# Side-chain substitutions in a minibinder designed against Cas2

The target was the CRISPR-associated endoribonuclease Cas2 from *Caminibacter mediatlanticus*.

Target sequence: MMKWLVCFDISDNKKRNKVVEYLEEFGVRVQKSVFEIELNLNNLNKLKKRLNKTIEKYDSIRFYPVNANQIDKIIILGVKIAPFELSGIKFL

The site combined a helical face (Leu41, Asn42, Leu44, Asn45, Lys48 and Lys49), strand residues (Met2, Trp4, Phe63 and Pro65) and loop residues (Met1, Asn40 and Asn67). The starting design was a helical minibinder of 68 residues.

Starting sequence: SLVKKFLSKYDFGDDLYAMVAEFLMEVLQGGLGNVEELVEDLKDFFNSEQFKKFKKAVEEFLEFLKNQ

Every structure and outcome described here was computed, and none was measured. Each mutant was made from, and compared with, the best design up to that point, termed the template. All substitutions were in the binder.

## 1. Phe23→Met and Phe45→Glu

The mutant carrying Phe23→Met and Phe45→Glu was predicted to bind more weakly than the starting design. In helix 2, Phe23 had rested on target Leu41, while Phe45, in helix 3, had lain against target Trp4, Leu44, Lys48 and Phe63. No reliable complex emerged. A carboxylate probably suited this largely nonpolar pocket poorly, although the loss of either ring could have contributed.

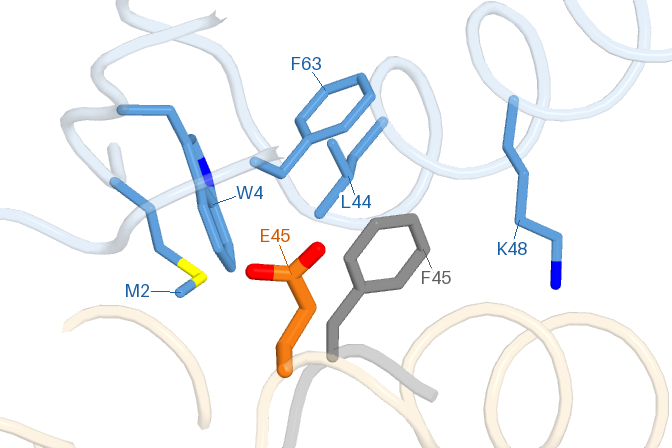
Phe45→Glu near target Trp4, Leu44, Lys48 and Phe63, with the old side chain gray, the new one orange and target residues blue. In every panel, a dashed line is a polar contact in that particular model; the description keeps to bonds found in a majority of the models.

## 2. Glu22→Asp and Phe54→His

Together, Glu22→Asp and Phe54→His underperformed in silico. Glu22, in helix 2, had touched target Met1 and hydrogen-bonded to its backbone, and Phe54, in helix 4, had contacted target Leu41. The mutant's placement was uncertain, but aspartate may have been too short for that bond, and histidine offered the leucine a more polar partner.

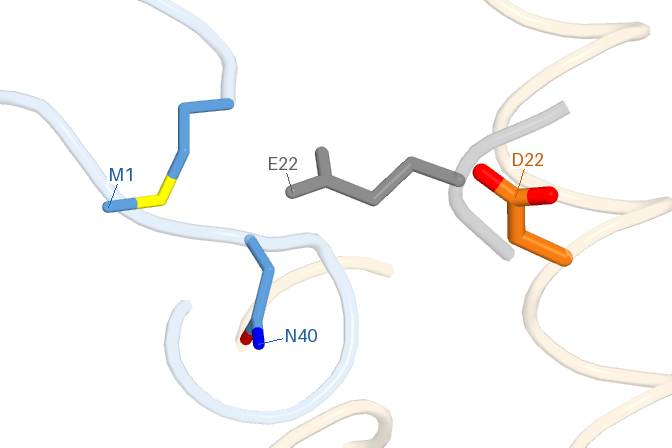
Glu22→Asp, overlaid on the template's pose, beside target Met1 and Asn40.

## 3. Met19→Trp and Glu26→Gln

With Met19→Trp and Glu26→Gln, both in helix 2, the modelled interaction got weaker. Met19 had leaned on target Met2, and Glu26 had formed a hydrogen bond with target Asn40. The binding mode became unclear. A rigid indole may have fitted less readily than flexible methionine, while glutamine retained the reach of glutamate but not its charge.

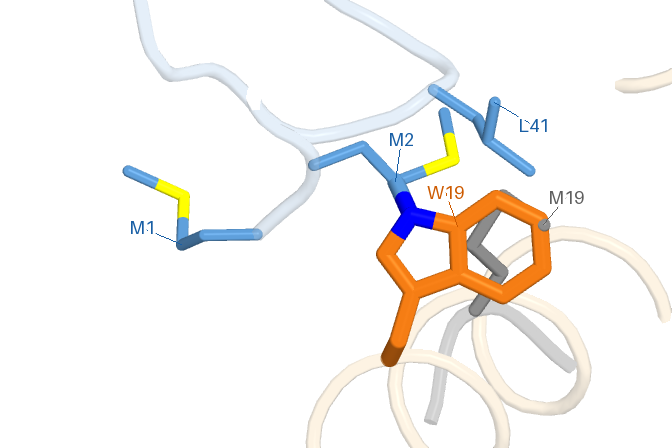
Met19→Trp with target Met1, Met2 and Leu41.

## 4. Glu22→Val and Phe54→Leu

The combination of Glu22→Val and Phe54→Leu was expected to reduce affinity, and it gave no dependable pose. Valine's side chain could not reproduce the hydrogen bond to target Met1. Leucine kept position 54 hydrophobic, but presumably offered target Leu41 less surface than the ring had.

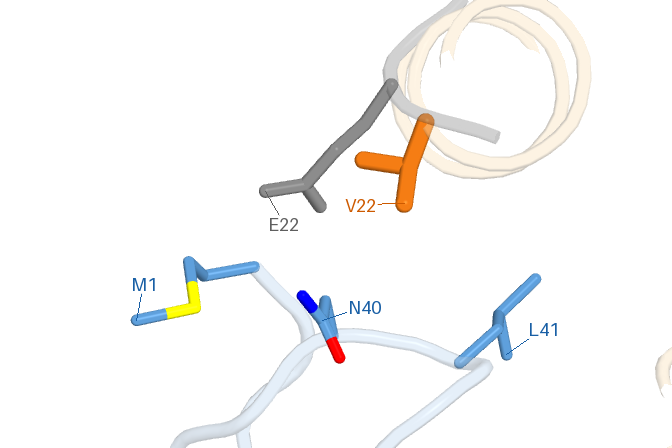
Glu22→Val, superimposed on the template's pose, near target Met1, Asn40 and Leu41.

## 5. Leu32→Tyr and Phe45→Ser

Introducing Leu32→Tyr with Phe45→Ser was predicted to be harmful. Leu32, in a binder loop, had contacted target Asn42. Although the new arrangement could not be established, small, polar serine would be expected to leave the pocket at target Trp4 and Leu44 underfilled. The effect of the bulkier loop residue could not be separated from this.

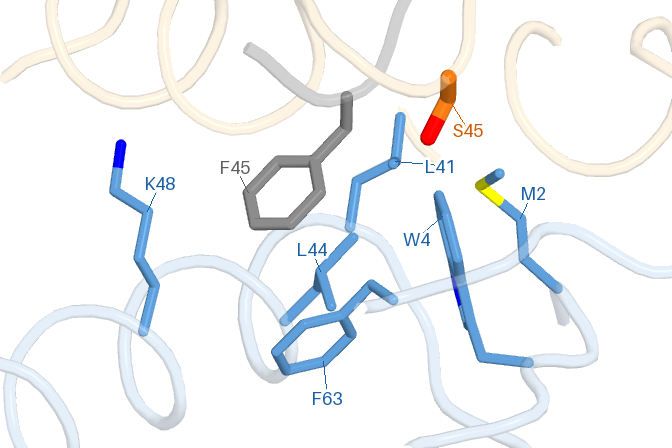
Phe45→Ser, placed in the template's pose, among target Trp4, Leu44, Lys48 and Phe63.

## 6. Glu22→Gly and Leu38→Ile

Weaker binding was predicted for Glu22→Gly with Leu38→Ile. Leu38, in helix 3, had sat against target Asn45, and the mutant could not be positioned with confidence. Glycine removed the side chain that reached target Met1. Both glycine and β-branched isoleucine also favor helices less than the residues they replaced, which may have added to the cost.

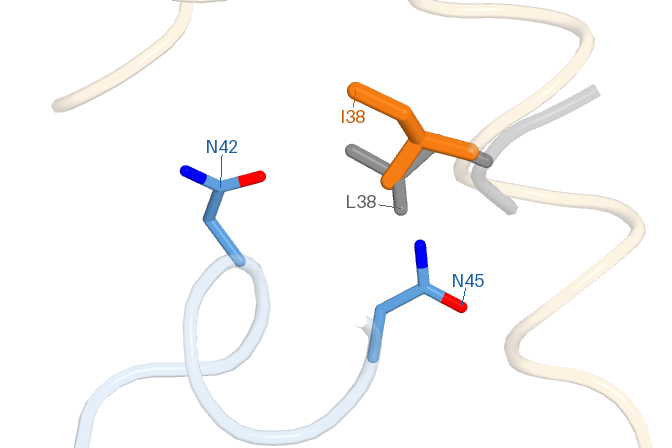
Leu38→Ile next to target Asn42 and Asn45.

## 7. Glu22→Asn and Asp41→Glu

The Glu22→Asn, Asp41→Glu mutant underperformed the template in silico. Binder Asp41, in helix 3, had made a salt bridge with target Lys49 and a backbone-mediated hydrogen bond with target Lys48. The resulting pose was doubtful. Glutamate preserved the charge but lengthened the side chain, while asparagine shortened and neutralized position 22, so either could have misaligned a polar contact.

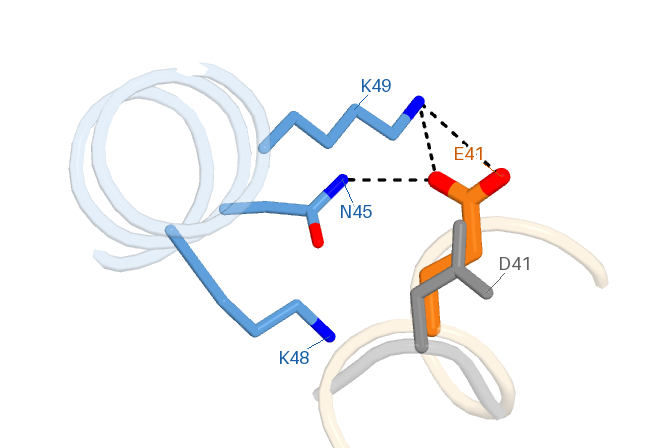
Asp41→Glu alongside target Asn45, Lys48 and Lys49.

## 8. Glu22→Tyr and Leu32→Gln

Predicted affinity fell with Glu22→Tyr and Leu32→Gln, and no convincing complex was obtained. Tyrosine can hydrogen-bond, but its rigid ring was unlikely to put a hydroxyl where the carboxylate had met target Met1. Glutamine made the loop more polar beside target Asn42, with unknown effect.

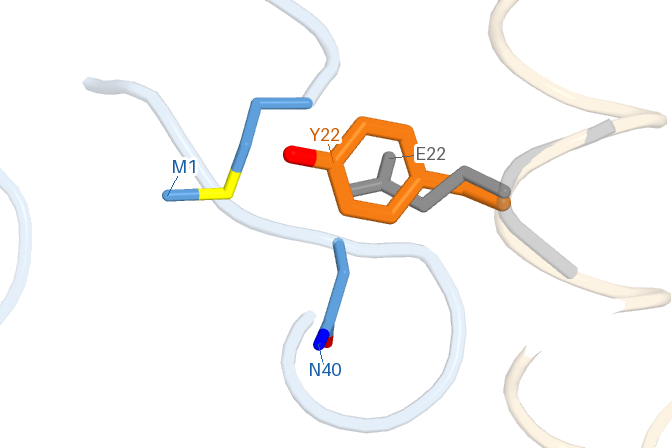
Glu22→Tyr, laid over the template's pose, by target Met1 and Asn40.

## 9. Glu22→Tyr and Leu38→Thr

Pairing Glu22→Tyr with Leu38→Thr also weakened the modelled interaction and left the pose unresolved. Threonine would present less nonpolar surface to target Asn45 than leucine had. The recurrence of tyrosine pointed toward position 22, without showing that either accompanying substitution was harmless.

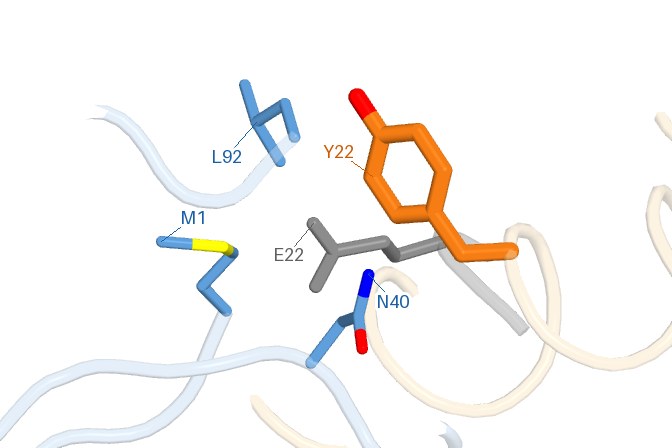
Glu22→Tyr with target Met1, Asn40 and Leu92.

## 10. Glu26→Phe and Phe54→Asn

The substitutions Glu26→Phe and Phe54→Asn were jointly predicted to be harmful. No trustworthy geometry was available, but each reversed the chemistry of an existing contact. A nonpolar ring replaced the hydrogen-bond partner of target Asn40, and a polar amide replaced a hydrophobic neighbor of target Leu41.

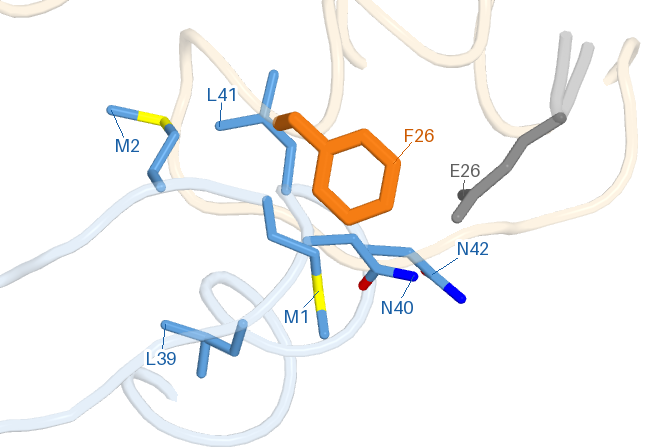
Glu26→Phe, set into the template's pose, near target Asn40, Leu41 and Asn42.

## 11. Gly31→Ile and Leu32→Ile

The mutant with Gly31→Ile and Leu32→Ile was predicted to bind much more tightly, and it became the template. The loop's own contacts did little to explain this. Gly31 had made no stable contact, Ile31 only grazed target Asn40 and Asn42, and Ile32 gave up the leucine's hold on Asn42.

Elsewhere, binder Met19 gained contact with target Trp4, and Glu22 with target Met2 and Leu41, while Phe54 left Leu41. Glu26 lost its hydrogen bond to target Asn40, but now lay against Asn40 and Leu41 and bonded to the backbone of Leu41 and Asn42. The β-branched pair may have restrained the loop and seated helix 2 more favorably, though neither substitution could be credited alone.

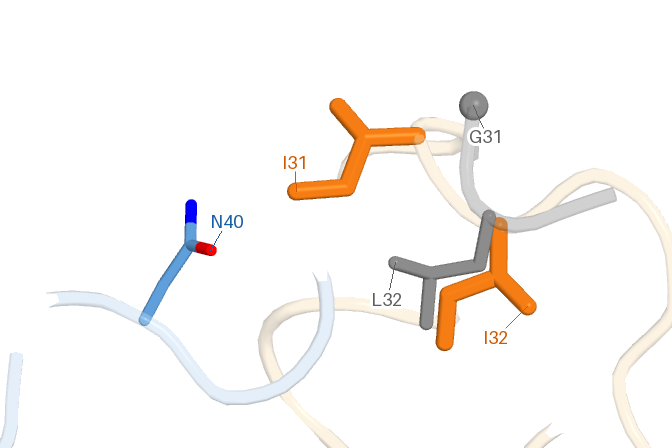
Gly31→Ile and Leu32→Ile near target Asn40, with the previous binder overlaid on the new pose.

## 12. Glu22→Phe and Leu38→Val

Against the new template, Glu22→Phe with Leu38→Val was expected to reduce affinity sharply. Glu22 had combined its bond to target Met1 with packing against Met1, Met2 and Leu41. Phenylalanine could in principle supply only the packing, and valine shortened the reach toward target Asn45. The pose was too uncertain to confirm either explanation.

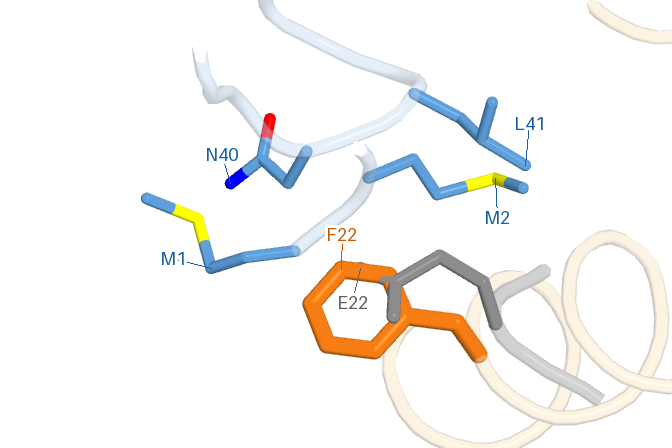
Glu22→Phe, superimposed on the template's pose, among target Met1, Met2, Asn40 and Leu41.

## 13. Glu26→Lys and Asp44→Glu

The modelled interaction became far weaker with Glu26→Lys and Asp44→Glu, and no well-defined complex remained. Glu26 had bonded to the target backbone at Leu41 and Asn42, near the start of a helix, where free amide groups generally favor an acceptor. Lysine's side chain cannot accept such bonds. In binder helix 3, lengthening Asp44 may also have disturbed its salt bridge with target Lys48.

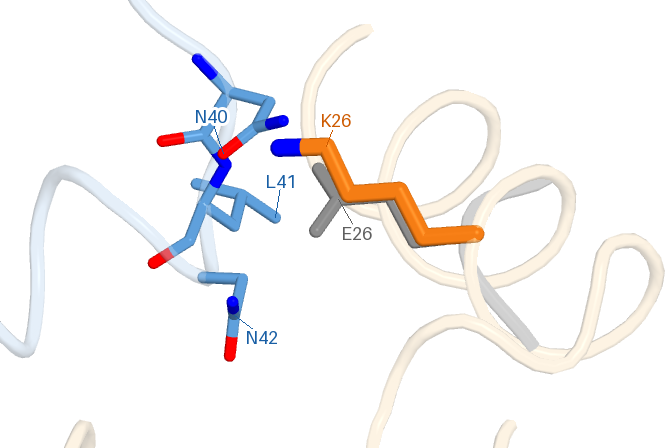
Glu26→Lys, overlaid on the template's pose, facing target Asn40, Leu41 and Asn42.

## 14. Met19→Val and Leu42→Asp

Combining Met19→Val and Leu42→Asp was predicted to be very harmful. Met19 had spanned target Met2, Trp4 and Leu41, and binder Leu42, in helix 3, had pressed on that same leucine. The mutant lacked a credible pose. Valine was probably too short to bridge the patch, and aspartate would have brought a charge into hydrophobic surroundings.

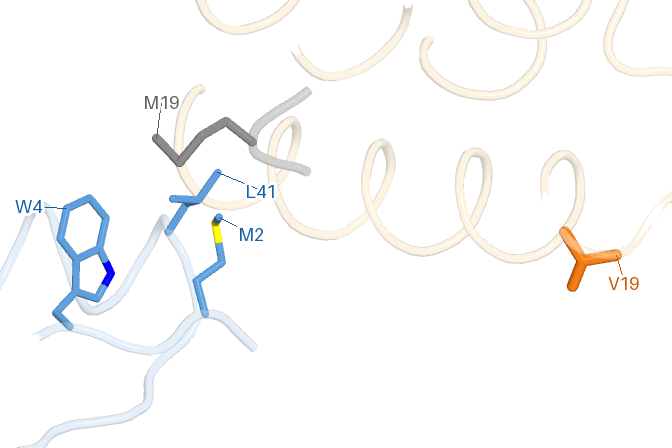
Met19→Val, placed in the template's pose, beside target Met2, Trp4 and Leu41.

## 15. Phe23→Trp and Glu26→Arg

The Phe23→Trp, Glu26→Arg mutant underperformed by a wide margin in silico, and its orientation could not be determined. Tryptophan may have crowded target Leu41 where phenylalanine had fitted. Arginine, like lysine, put a positively charged donor where glutamate had bonded to the target backbone.

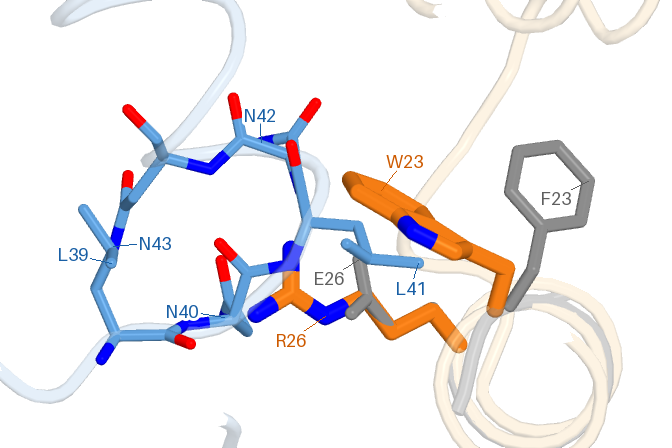
Glu26→Arg and Phe23→Trp, laid over the template's pose, around target Asn40, Leu41 and Asn42.

## 16. Asp15→Thr and Phe45→Gln

Much weaker binding was predicted for Asp15→Thr with Phe45→Gln. Asp15, in helix 2, had hydrogen-bonded to target Asn67, and whether threonine did so was unclear because the pose was unreliable. Glutamine was presumably a poor substitute for an aromatic ring against target Trp4, Leu44 and Phe63.

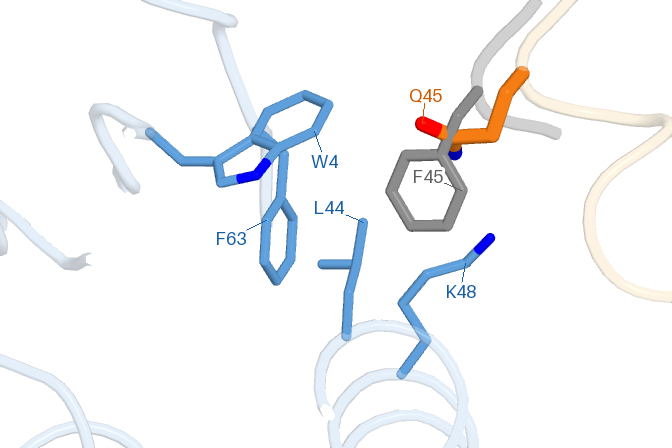
Phe45→Gln with target Trp4, Leu44, Lys48 and Phe63.

## 17. Ala18→Ile and Phe45→Ile

A large loss of affinity was expected from Ala18→Ile and Phe45→Ile. Ala18, in helix 2, had only brushed target Met2, and the mutant found no secure placement. Isoleucine kept position 45 nonpolar, suggesting that its pocket favored a broad, flat ring, although added bulk at position 18 could also have been responsible.

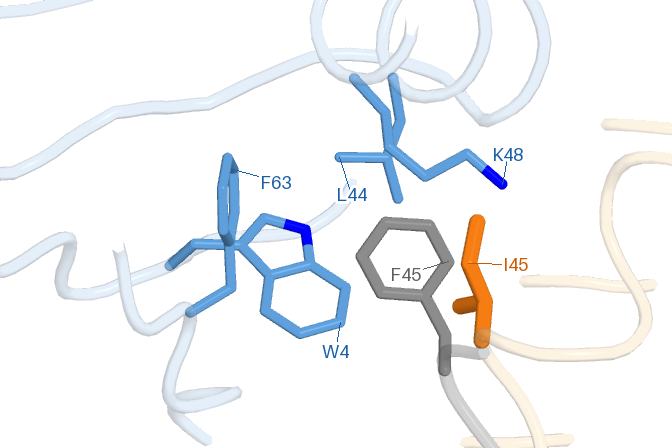
Phe45→Ile amid target Trp4, Leu44, Lys48 and Phe63.

## 18. Asp41→Ser and Phe45→Gly

With Asp41→Ser and Phe45→Gly, the binder was predicted to bind far more weakly. Ser41 still touched target Asn45 and kept the backbone-mediated bond with Lys48, but lacked the aspartate's hydrogen bond to Asn45 and salt bridge to Lys49. Gly45 made no lasting contact with the pocket.

The links from binder Asp15 to target Asn67 and from Asp44 to target Lys48 also disappeared. Binder Glu37 now paired with target Lys49, and Leu38 reached target Leu41 and Asn42, but these gains apparently could not offset the losses.

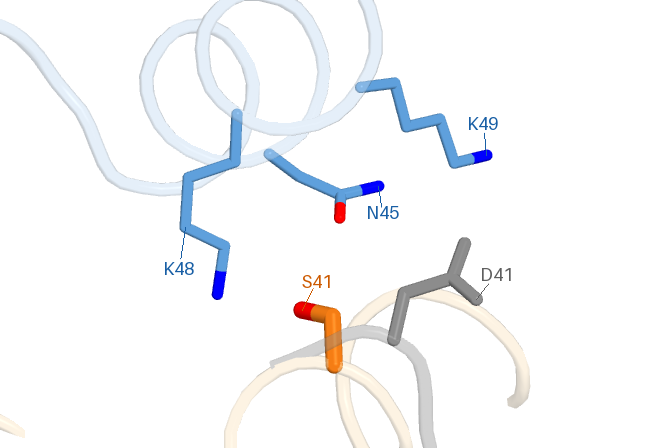
Asp41→Ser beside target Asn45, Lys48 and Lys49.

## 19. Gly13→Ser and Asp15→Phe

Together, Gly13→Ser and Asp15→Phe were expected to enhance affinity greatly, and both were retained. Position 13, in a loop, had no persistent target contact before or after. Phe15 exchanged the aspartate's hydrogen bond with target Asn67 for packing against Trp4 and Pro65. Aromatic rings pair well with both residues, so an enlarged hydrophobic interface was a plausible explanation, though an indirect contribution from Ser13 could not be excluded.

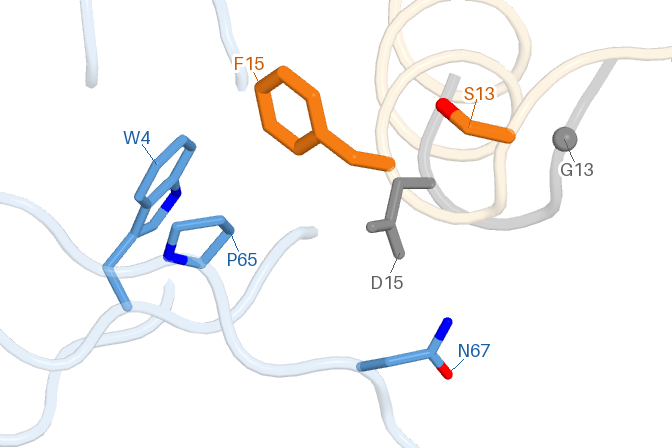
Asp15→Phe and Gly13→Ser with target Trp4, Pro65 and Asn67.

## The resulting design and the preferences of the site

The best design carried Gly13→Ser, Asp15→Phe, Gly31→Ile and Leu32→Ile. It far outperformed the starting design in silico, and its interface was modelled with confidence.

Final sequence: SLVKKFLSKYDFSDFLYAMVAEFLMEVLQGIIGNVEELVEDLKDFFNSEQFKKFKKAVEEFLEFLKNQ

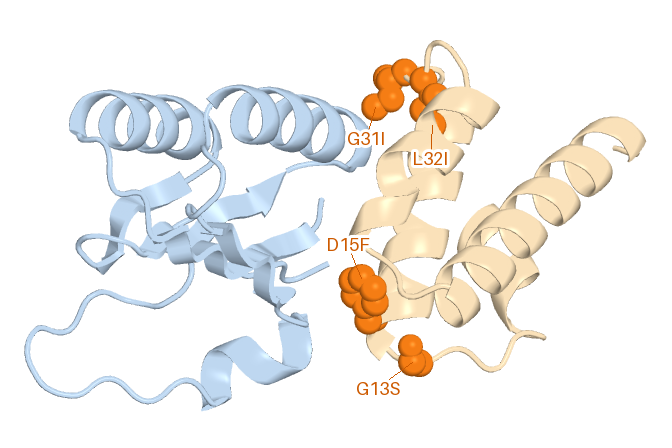
The final complex, with the target pale blue, the binder pale orange and side chains differing from the start as orange spheres.

Because substitutions came in pairs, preferences at single positions remained inferences. The predictions favored a hydrophobic center, with binder Phe15 on target Trp4 and Pro65, and Phe45 against target Trp4, Leu44 and Lys48. Flexible Met19 bridged target Met2, Trp4 and Leu41, binder Phe23 and Leu42 also covered Leu41, and Leu38 met target Asn45. Isoleucines at loop positions 31 and 32 were favored as a pair despite minimal direct contact.

Around this center, the predictions favored acidic side chains of particular lengths: glutamates at 22 and 26 for the target backbone at Met1 and at Leu41 and Asn42, and aspartates at 41 and 44 for target Lys49 and Lys48. They argued against losing the ring at 45, replacing Glu22, placing a positive or neutral side chain at 26, putting a charge at 42, resizing residues 19 and 23, or introducing β-branching at 38.